# Recognizing a helical surface of arsenate reductase

The binder covers a largely helical surface of arsenate reductase from Actinomycetes. A proline, a phenylalanine and an alanine form a nonpolar patch there, bordered by acidic and other polar side chains.

Target sequence: MSMTNWAPEACTLPTAEQPFRVAEFDSLFAEHLQRVTRVDPATLDLTLAAEAHDTAADLTARETECCSFFRFELTPDGEHLGLRITVPPAHVDVLDALSARYG

The starting minibinder has 91 residues: NIIFFISPNMTEDQVKRRAERLGLKLDDLMKELINRVFDLNEKGSFSDKDVDRIRDLAEEVARKNSKGRDYEVYVAVSDGKIMVLIIIPPP

The binder's strands cover target Pro19, Phe20 and Ala23, its first helix meets target Ser27 and Glu31, and a loop reaches target Asp58. All structures and effects on binding described here are computed, not measured. Each design is made from, and compared with, the best one so far, called the parent.

## N9H, L26M, Y74H and S78K

Together, N9H, L26M, Y74H and S78K are predicted to weaken binding. Binder position 9 loses its hydrogen bond to target Asp58, while Lys78 replaces serine's hydrogen bond to target Glu17 with a salt bridge. Binder His74 still meets target Pro19 and Phe20, though its smaller, polar ring may suit them less well. Binder position 26 stays outside the interface. The parent is kept.

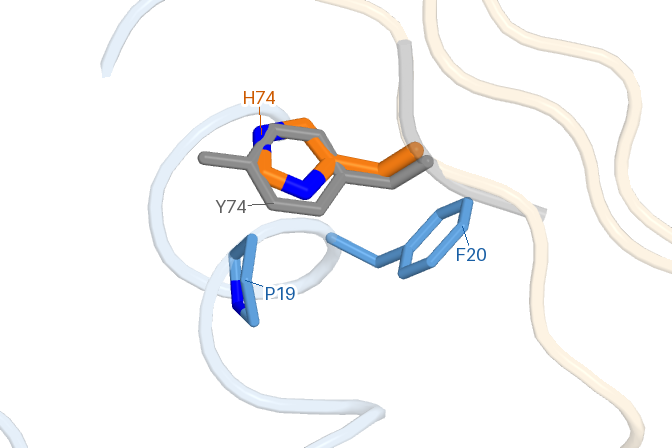
Y74H beside target Pro19 and Phe20, with the old side chain gray, the new one orange and target residues blue. These views use one predicted model apiece and draw its polar contacts as dashes; only those that persist from model to model count as bonds in the text.

## E20R

E20R leaves predicted binding essentially unchanged. Neither side chain at this position in the binder's first helix holds a contact with the target, which probably explains why reversing the charge matters so little. The change is not adopted.

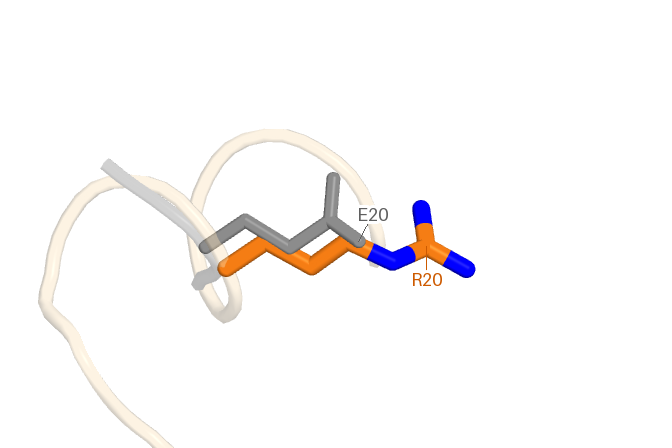
E20R, with no target residue near enough to show.

## V77L and L85F

V77L with L85F is predicted to diminish binding sharply. In the parent, Leu85 on the third strand rests against target Pro19, Phe20 and Ala23, whereas binder Val77 has no lasting target contact. The new design cannot be placed reliably. Phenylalanine may crowd the patch, or the added leucine may disturb the binder's fold. Both are dropped.

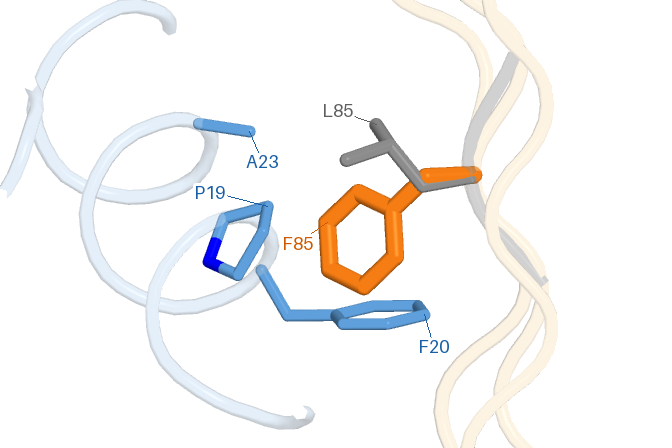
L85F superimposed on the parent's pose, near target Pro19, Phe20 and Ala23.

## E72M and A76V

The design with E72M and A76V is a poorer predicted binder. On the binder's second strand, position 72 loses a marginal contact with target Met1, and Val76 meets target Phe20 as alanine did. These small differences do not explain the decline, and the parent stays.

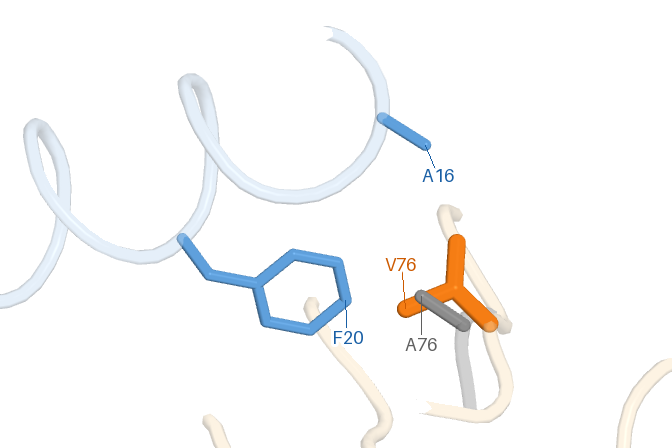
A76V beside target Ala16 and Phe20.

## A76S and L85M

A76S and L85M are predicted to weaken binding greatly. Both original binder residues touch target Phe20, and without them no dependable arrangement emerges. A hydroxyl beside that ring could be costly to bury, and methionine could fit less snugly than leucine. Neither is retained.

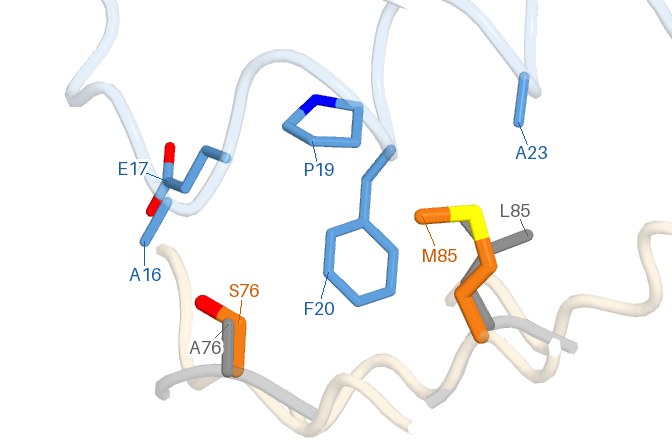
L85M and A76S near target Glu17, Pro19, Phe20 and Ala23.

## F5L and N9H

F5L and N9H are predicted to strengthen binding. On the binder's first strand, Phe5 touched only target Glu24, but Leu5 also reaches Phe20 and Ala23, suggesting that the smaller side chain nestles better against the helix. In the binder's loop, position 9 trades its hydrogen bond to target Asp58 for packing and a hydrogen bond with target Arg62. Either change could contribute, and this design becomes the parent.

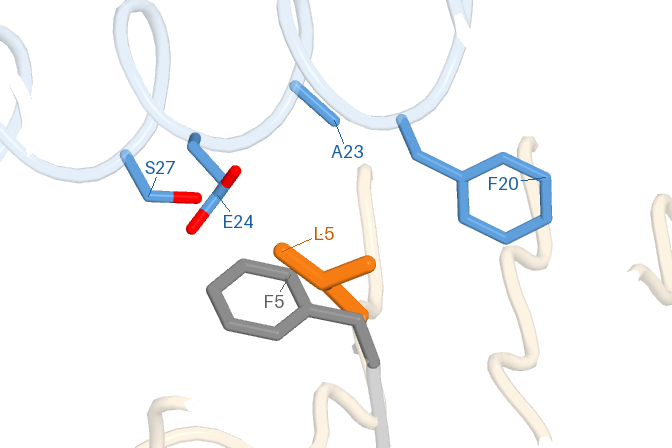
F5L among target Phe20, Ala23, Glu24 and Ser27.

## N1I and R18F

With N1I and R18F, the design is predicted to bind more weakly. The binder's first residue touches target Met1 either way. Binder Phe18 keeps arginine's contact with target Ser27 but cannot form its salt bridge to target Glu31, a plausible cost at this acidic edge. The pair is set aside.

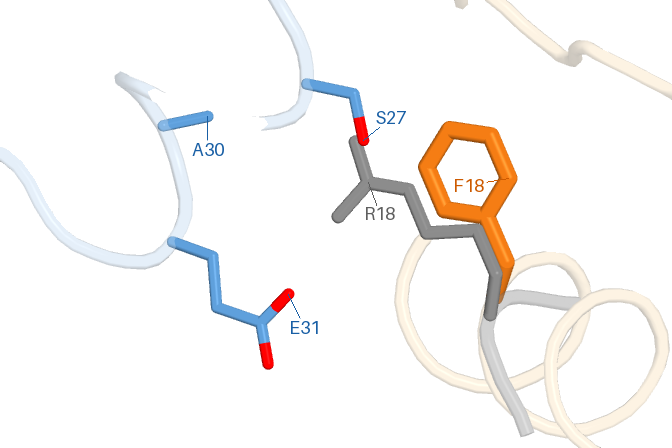
R18F beside target Ser27, Ala30 and Glu31.

## Y74M

Y74M alone is predicted to boost binding. Like tyrosine, methionine on the binder's second strand lies against target Pro19 and Phe20, and its flexible, nonpolar chain may follow their rings more closely. Elsewhere, binder Arg21 gains packing with target Glu31, while binder Leu5 loses touch with target Phe20. Met74 is carried forward.

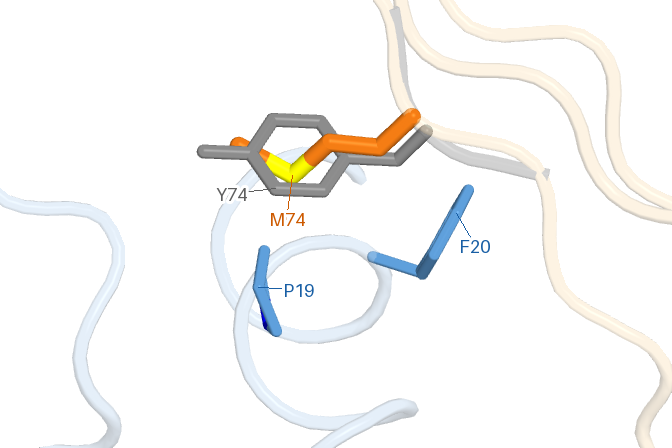
Y74M beside target Pro19 and Phe20.

## I3Y and H9F

I3Y and H9F give a far poorer predicted binder. The parent's Ile3 contacts target Ala23 and Asp26, and its His9 lies against target Arg62. The new design's placement is uncertain, so crowding by tyrosine and the loss of histidine's polarity are only possible explanations. The parent stands.

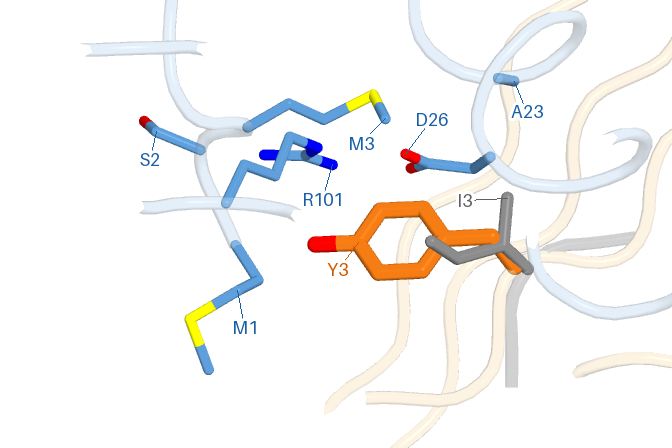
I3Y near target Met3, Ala23, Asp26 and Arg101.

## N1S, I3N, S78K and I87E

The design combining N1S, I3N, S78K and I87E is predicted to bind more tightly. Binder Asn3 preserves the contacts with target Ala23 and Asp26, and its amide adds a hydrogen bond to the latter. Binder Lys78 forms a salt bridge with target Glu17 in place of serine's hydrogen bond. Binder positions 1 and 87 release target Met1 and Met3, respectively.

Along the binder's helix, Gln14 gains a hydrogen bond to target Thr55, and Arg17 takes over from Arg18 and Arg21 in pairing with the charge of target Glu31. Better matching of the acidic border may underlie the gain, though no change is isolated. All four enter the parent.

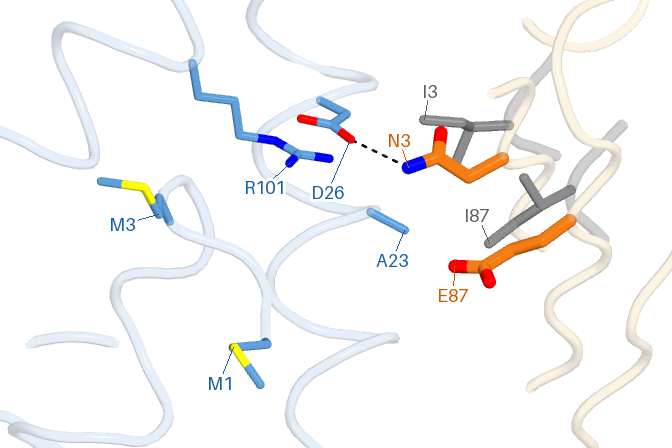
I3N and I87E with target Met1, Met3, Ala23, Asp26 and Arg101.

## N3H, R18L, R21S and K78G

N3H, R18L, R21S and K78G are predicted to diminish binding severely. Binder His3 only grazes target Asp26 and Arg101, and binder Leu18 touches target Ser27 without a hydrogen bond. Binder position 21 lets go of target Ala30 and Glu31, as position 78 does of target Glu17. This broad loss of polar contacts is the likely cause, and the changes are discarded.

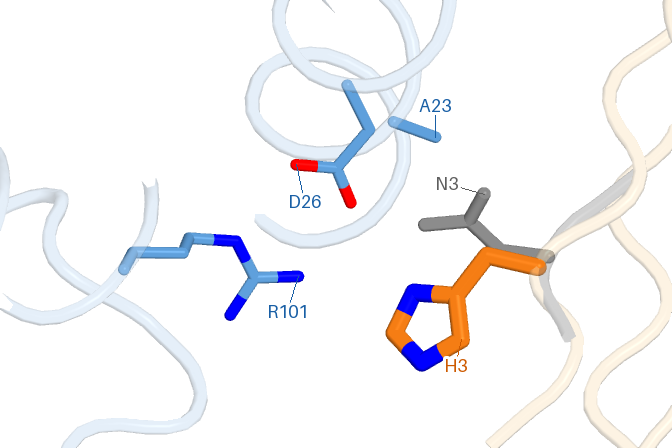
N3H beside target Ala23, Asp26 and Arg101.

## H9D and L85R

With H9D and L85R, the design is predicted to bind far more weakly. The parent's His9 engages target Arg62, and its Leu85 covers target Pro19, Phe20 and Ala23. No trustworthy complex is obtained after the changes, but burying arginine's charge on that nonpolar patch would probably be costly. The parent is retained.

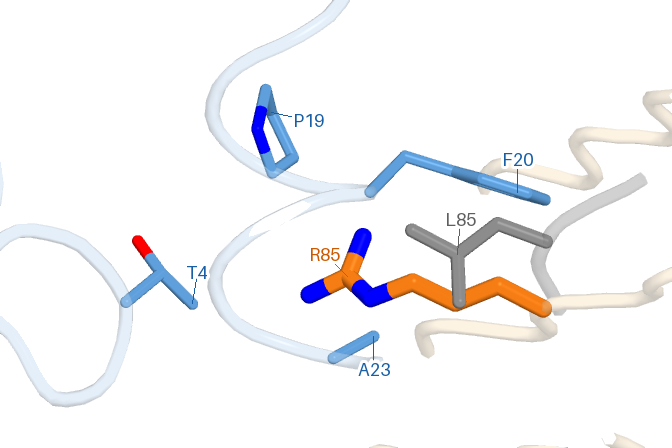
L85R near target Thr4, Pro19, Phe20 and Ala23.

## N3Q and K78R

N3Q and K78R are predicted to weaken binding markedly. Binder Arg78 keeps the salt bridge to target Glu17, whereas binder Gln3 loses the hydrogen bond to target Asp26 and merely brushes the surface. Binder Arg21 also exchanges its hydrogen bond to the backbone of target Ala30 for a salt bridge to Glu31. Glutamine's extra methylene may misplace the amide, although K78R could share responsibility. Neither goes forward.

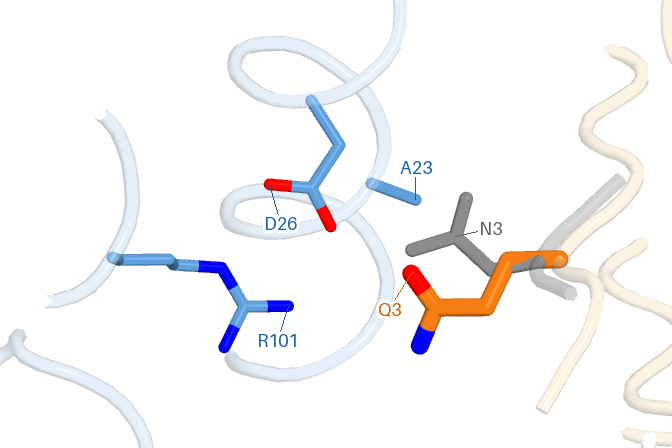
N3Q beside target Ala23, Asp26 and Arg101.

## S1N, N3I, L5I and M74Y

S1N, N3I, L5I and M74Y make a much poorer predicted binder. Three changes restore starting residues, removing the amide that bonds to target Asp26 and the methionine over target Pro19 and Phe20. L5I shifts the branch point of a side chain facing target Phe20, Ala23 and Glu24. The modelled complex is too uncertain to reveal which matters, and the parent remains.

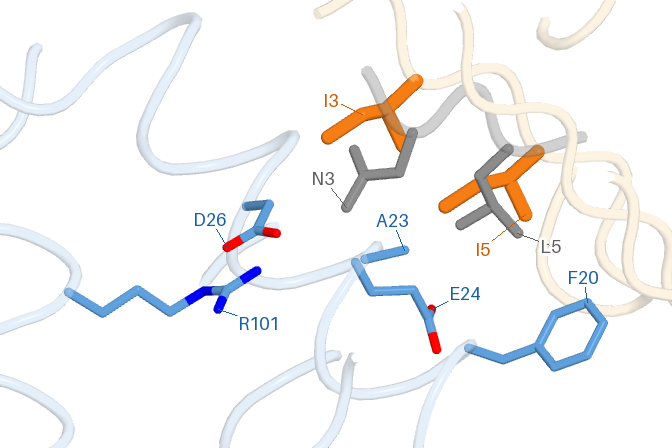
L5I and N3I near target Phe20, Ala23, Glu24 and Asp26.

## A76L and M83H

A76L with M83H is predicted to strengthen binding. Binder Leu76 keeps alanine's contact with target Phe20 and extends to target Glu17. On the binder's third strand, His83 meets target Phe20 as methionine did, while Leu85 loses contact with target Ala23. Leucine may fill space that alanine and valine cannot reach, but histidine's ring could also help. This design becomes the parent.

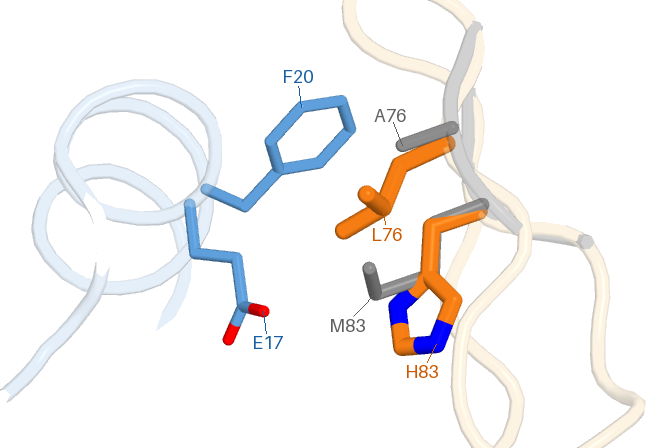
A76L and M83H beside target Glu17 and Phe20.

## H9W and R21N

H9W and R21N are predicted to diminish binding. Binder Trp9 still lies against target Arg62, but binder Asn21 loses arginine's hydrogen bond to the backbone of target Ala30 and its packing with Ala30 and Glu31. Hydrogen bonds from binder Gln14 and Arg18 to target Thr55 and Ser27 also disappear, suggesting a less well seated helix. Both changes are dropped.

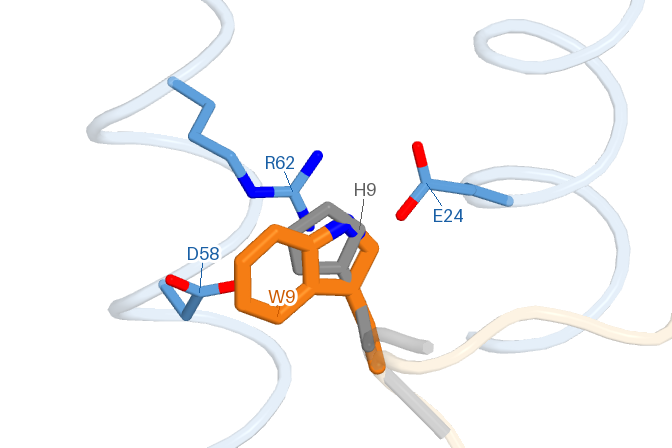
H9W near target Glu24, Asp58 and Arg62.

## K67R

K67R makes no appreciable difference to predicted binding. It preserves the charge in a binder loop where neither residue steadily touches the target. The parent keeps its lysine.

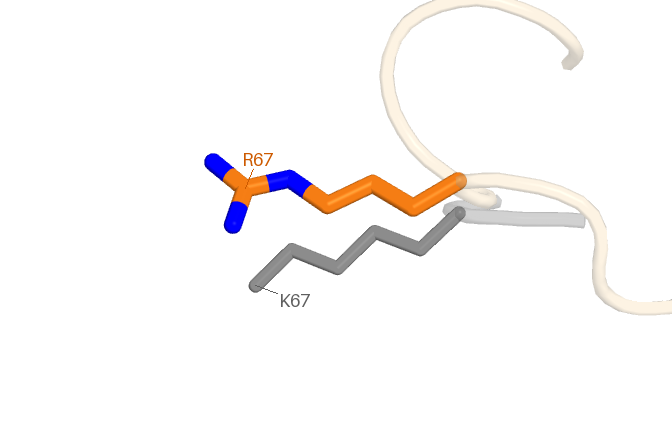
K67R, with no target residue close enough to appear.

## N3L, R21N, M74L and V84D

The design with N3L, R21N, M74L and V84D is predicted to bind much more weakly. It replaces the binder's hydrogen bond donors to target Asp26 and Ala30 and reshapes the cover over target Pro19 and Phe20. Binder Val84 scarcely reaches target Phe20, so aspartate there might instead unsettle the fold. With no reliable placement, these explanations remain tentative. The changes are not kept.

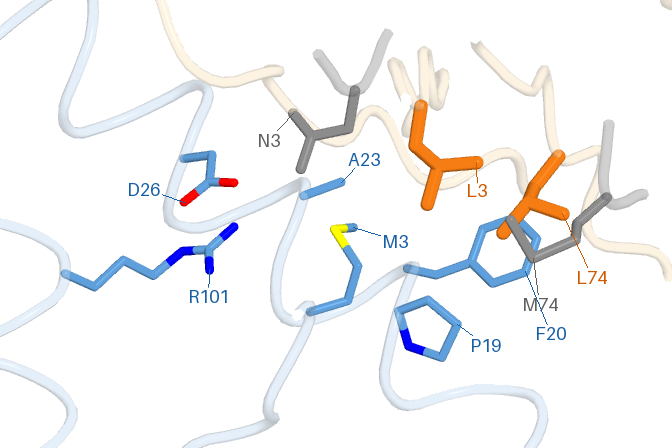
N3L and M74L superimposed on the parent's pose, near target Pro19, Phe20, Ala23 and Asp26.

## The resulting design

The best design is the one that introduces A76L and M83H. It also carries N1S, I3N, F5L, N9H, Y74M, S78K and I87E, and is predicted to bind far more tightly than the starting minibinder, with a confidently modelled interface.

Its sequence: SINFLISPHMTEDQVKRRAERLGLKLDDLMKELINRVFDLNEKGSFSDKDVDRIRDLAEEVARKNSKGRDYEVMVLVKDGKIHVLIEIPPP

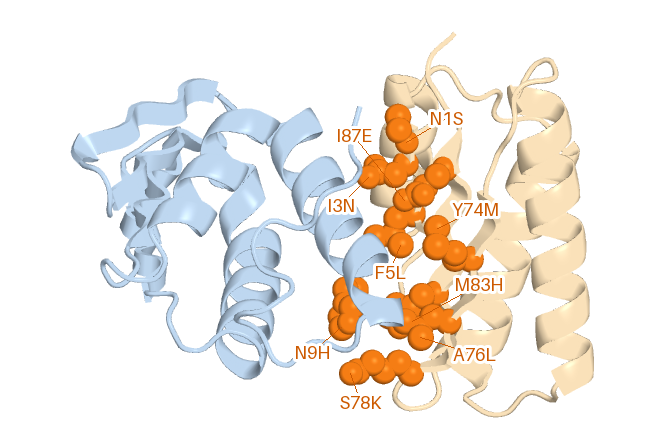
The final complex, with the target pale blue, the binder pale orange and side chains that differ from the start as orange spheres.

## What this surface asks of a binder

The predictions favor a mostly aliphatic cover for target Pro19, Phe20 and Ala23, supplied by binder Leu5, Met74, Leu76 and Leu85, with His83 alongside. Among the gains, only methionine over tyrosine at position 74 rests on a single change.

Around that patch, they favor polar side chains of suitable reach: binder Asn3 for target Asp26, binder Lys78 for target Glu17, and binder His9 for target Arg62. The last two also occur in a poorer predicted binder, so context matters. On the binder's helix, Gln14 bonds to target Thr55, while the long, cationic Arg17, Arg18 and Arg21 reach target Glu31, Ser27 and the Ala30 backbone, respectively.

Although the evidence comes from combined changes, the predictions argue against longer or bulkier replacements for binder Asn3, against phenylalanine, methionine or arginine in place of Leu85, and against removing Arg18 or Arg21. The single changes outside the interface, at binder positions 20 and 67, offer no predicted benefit.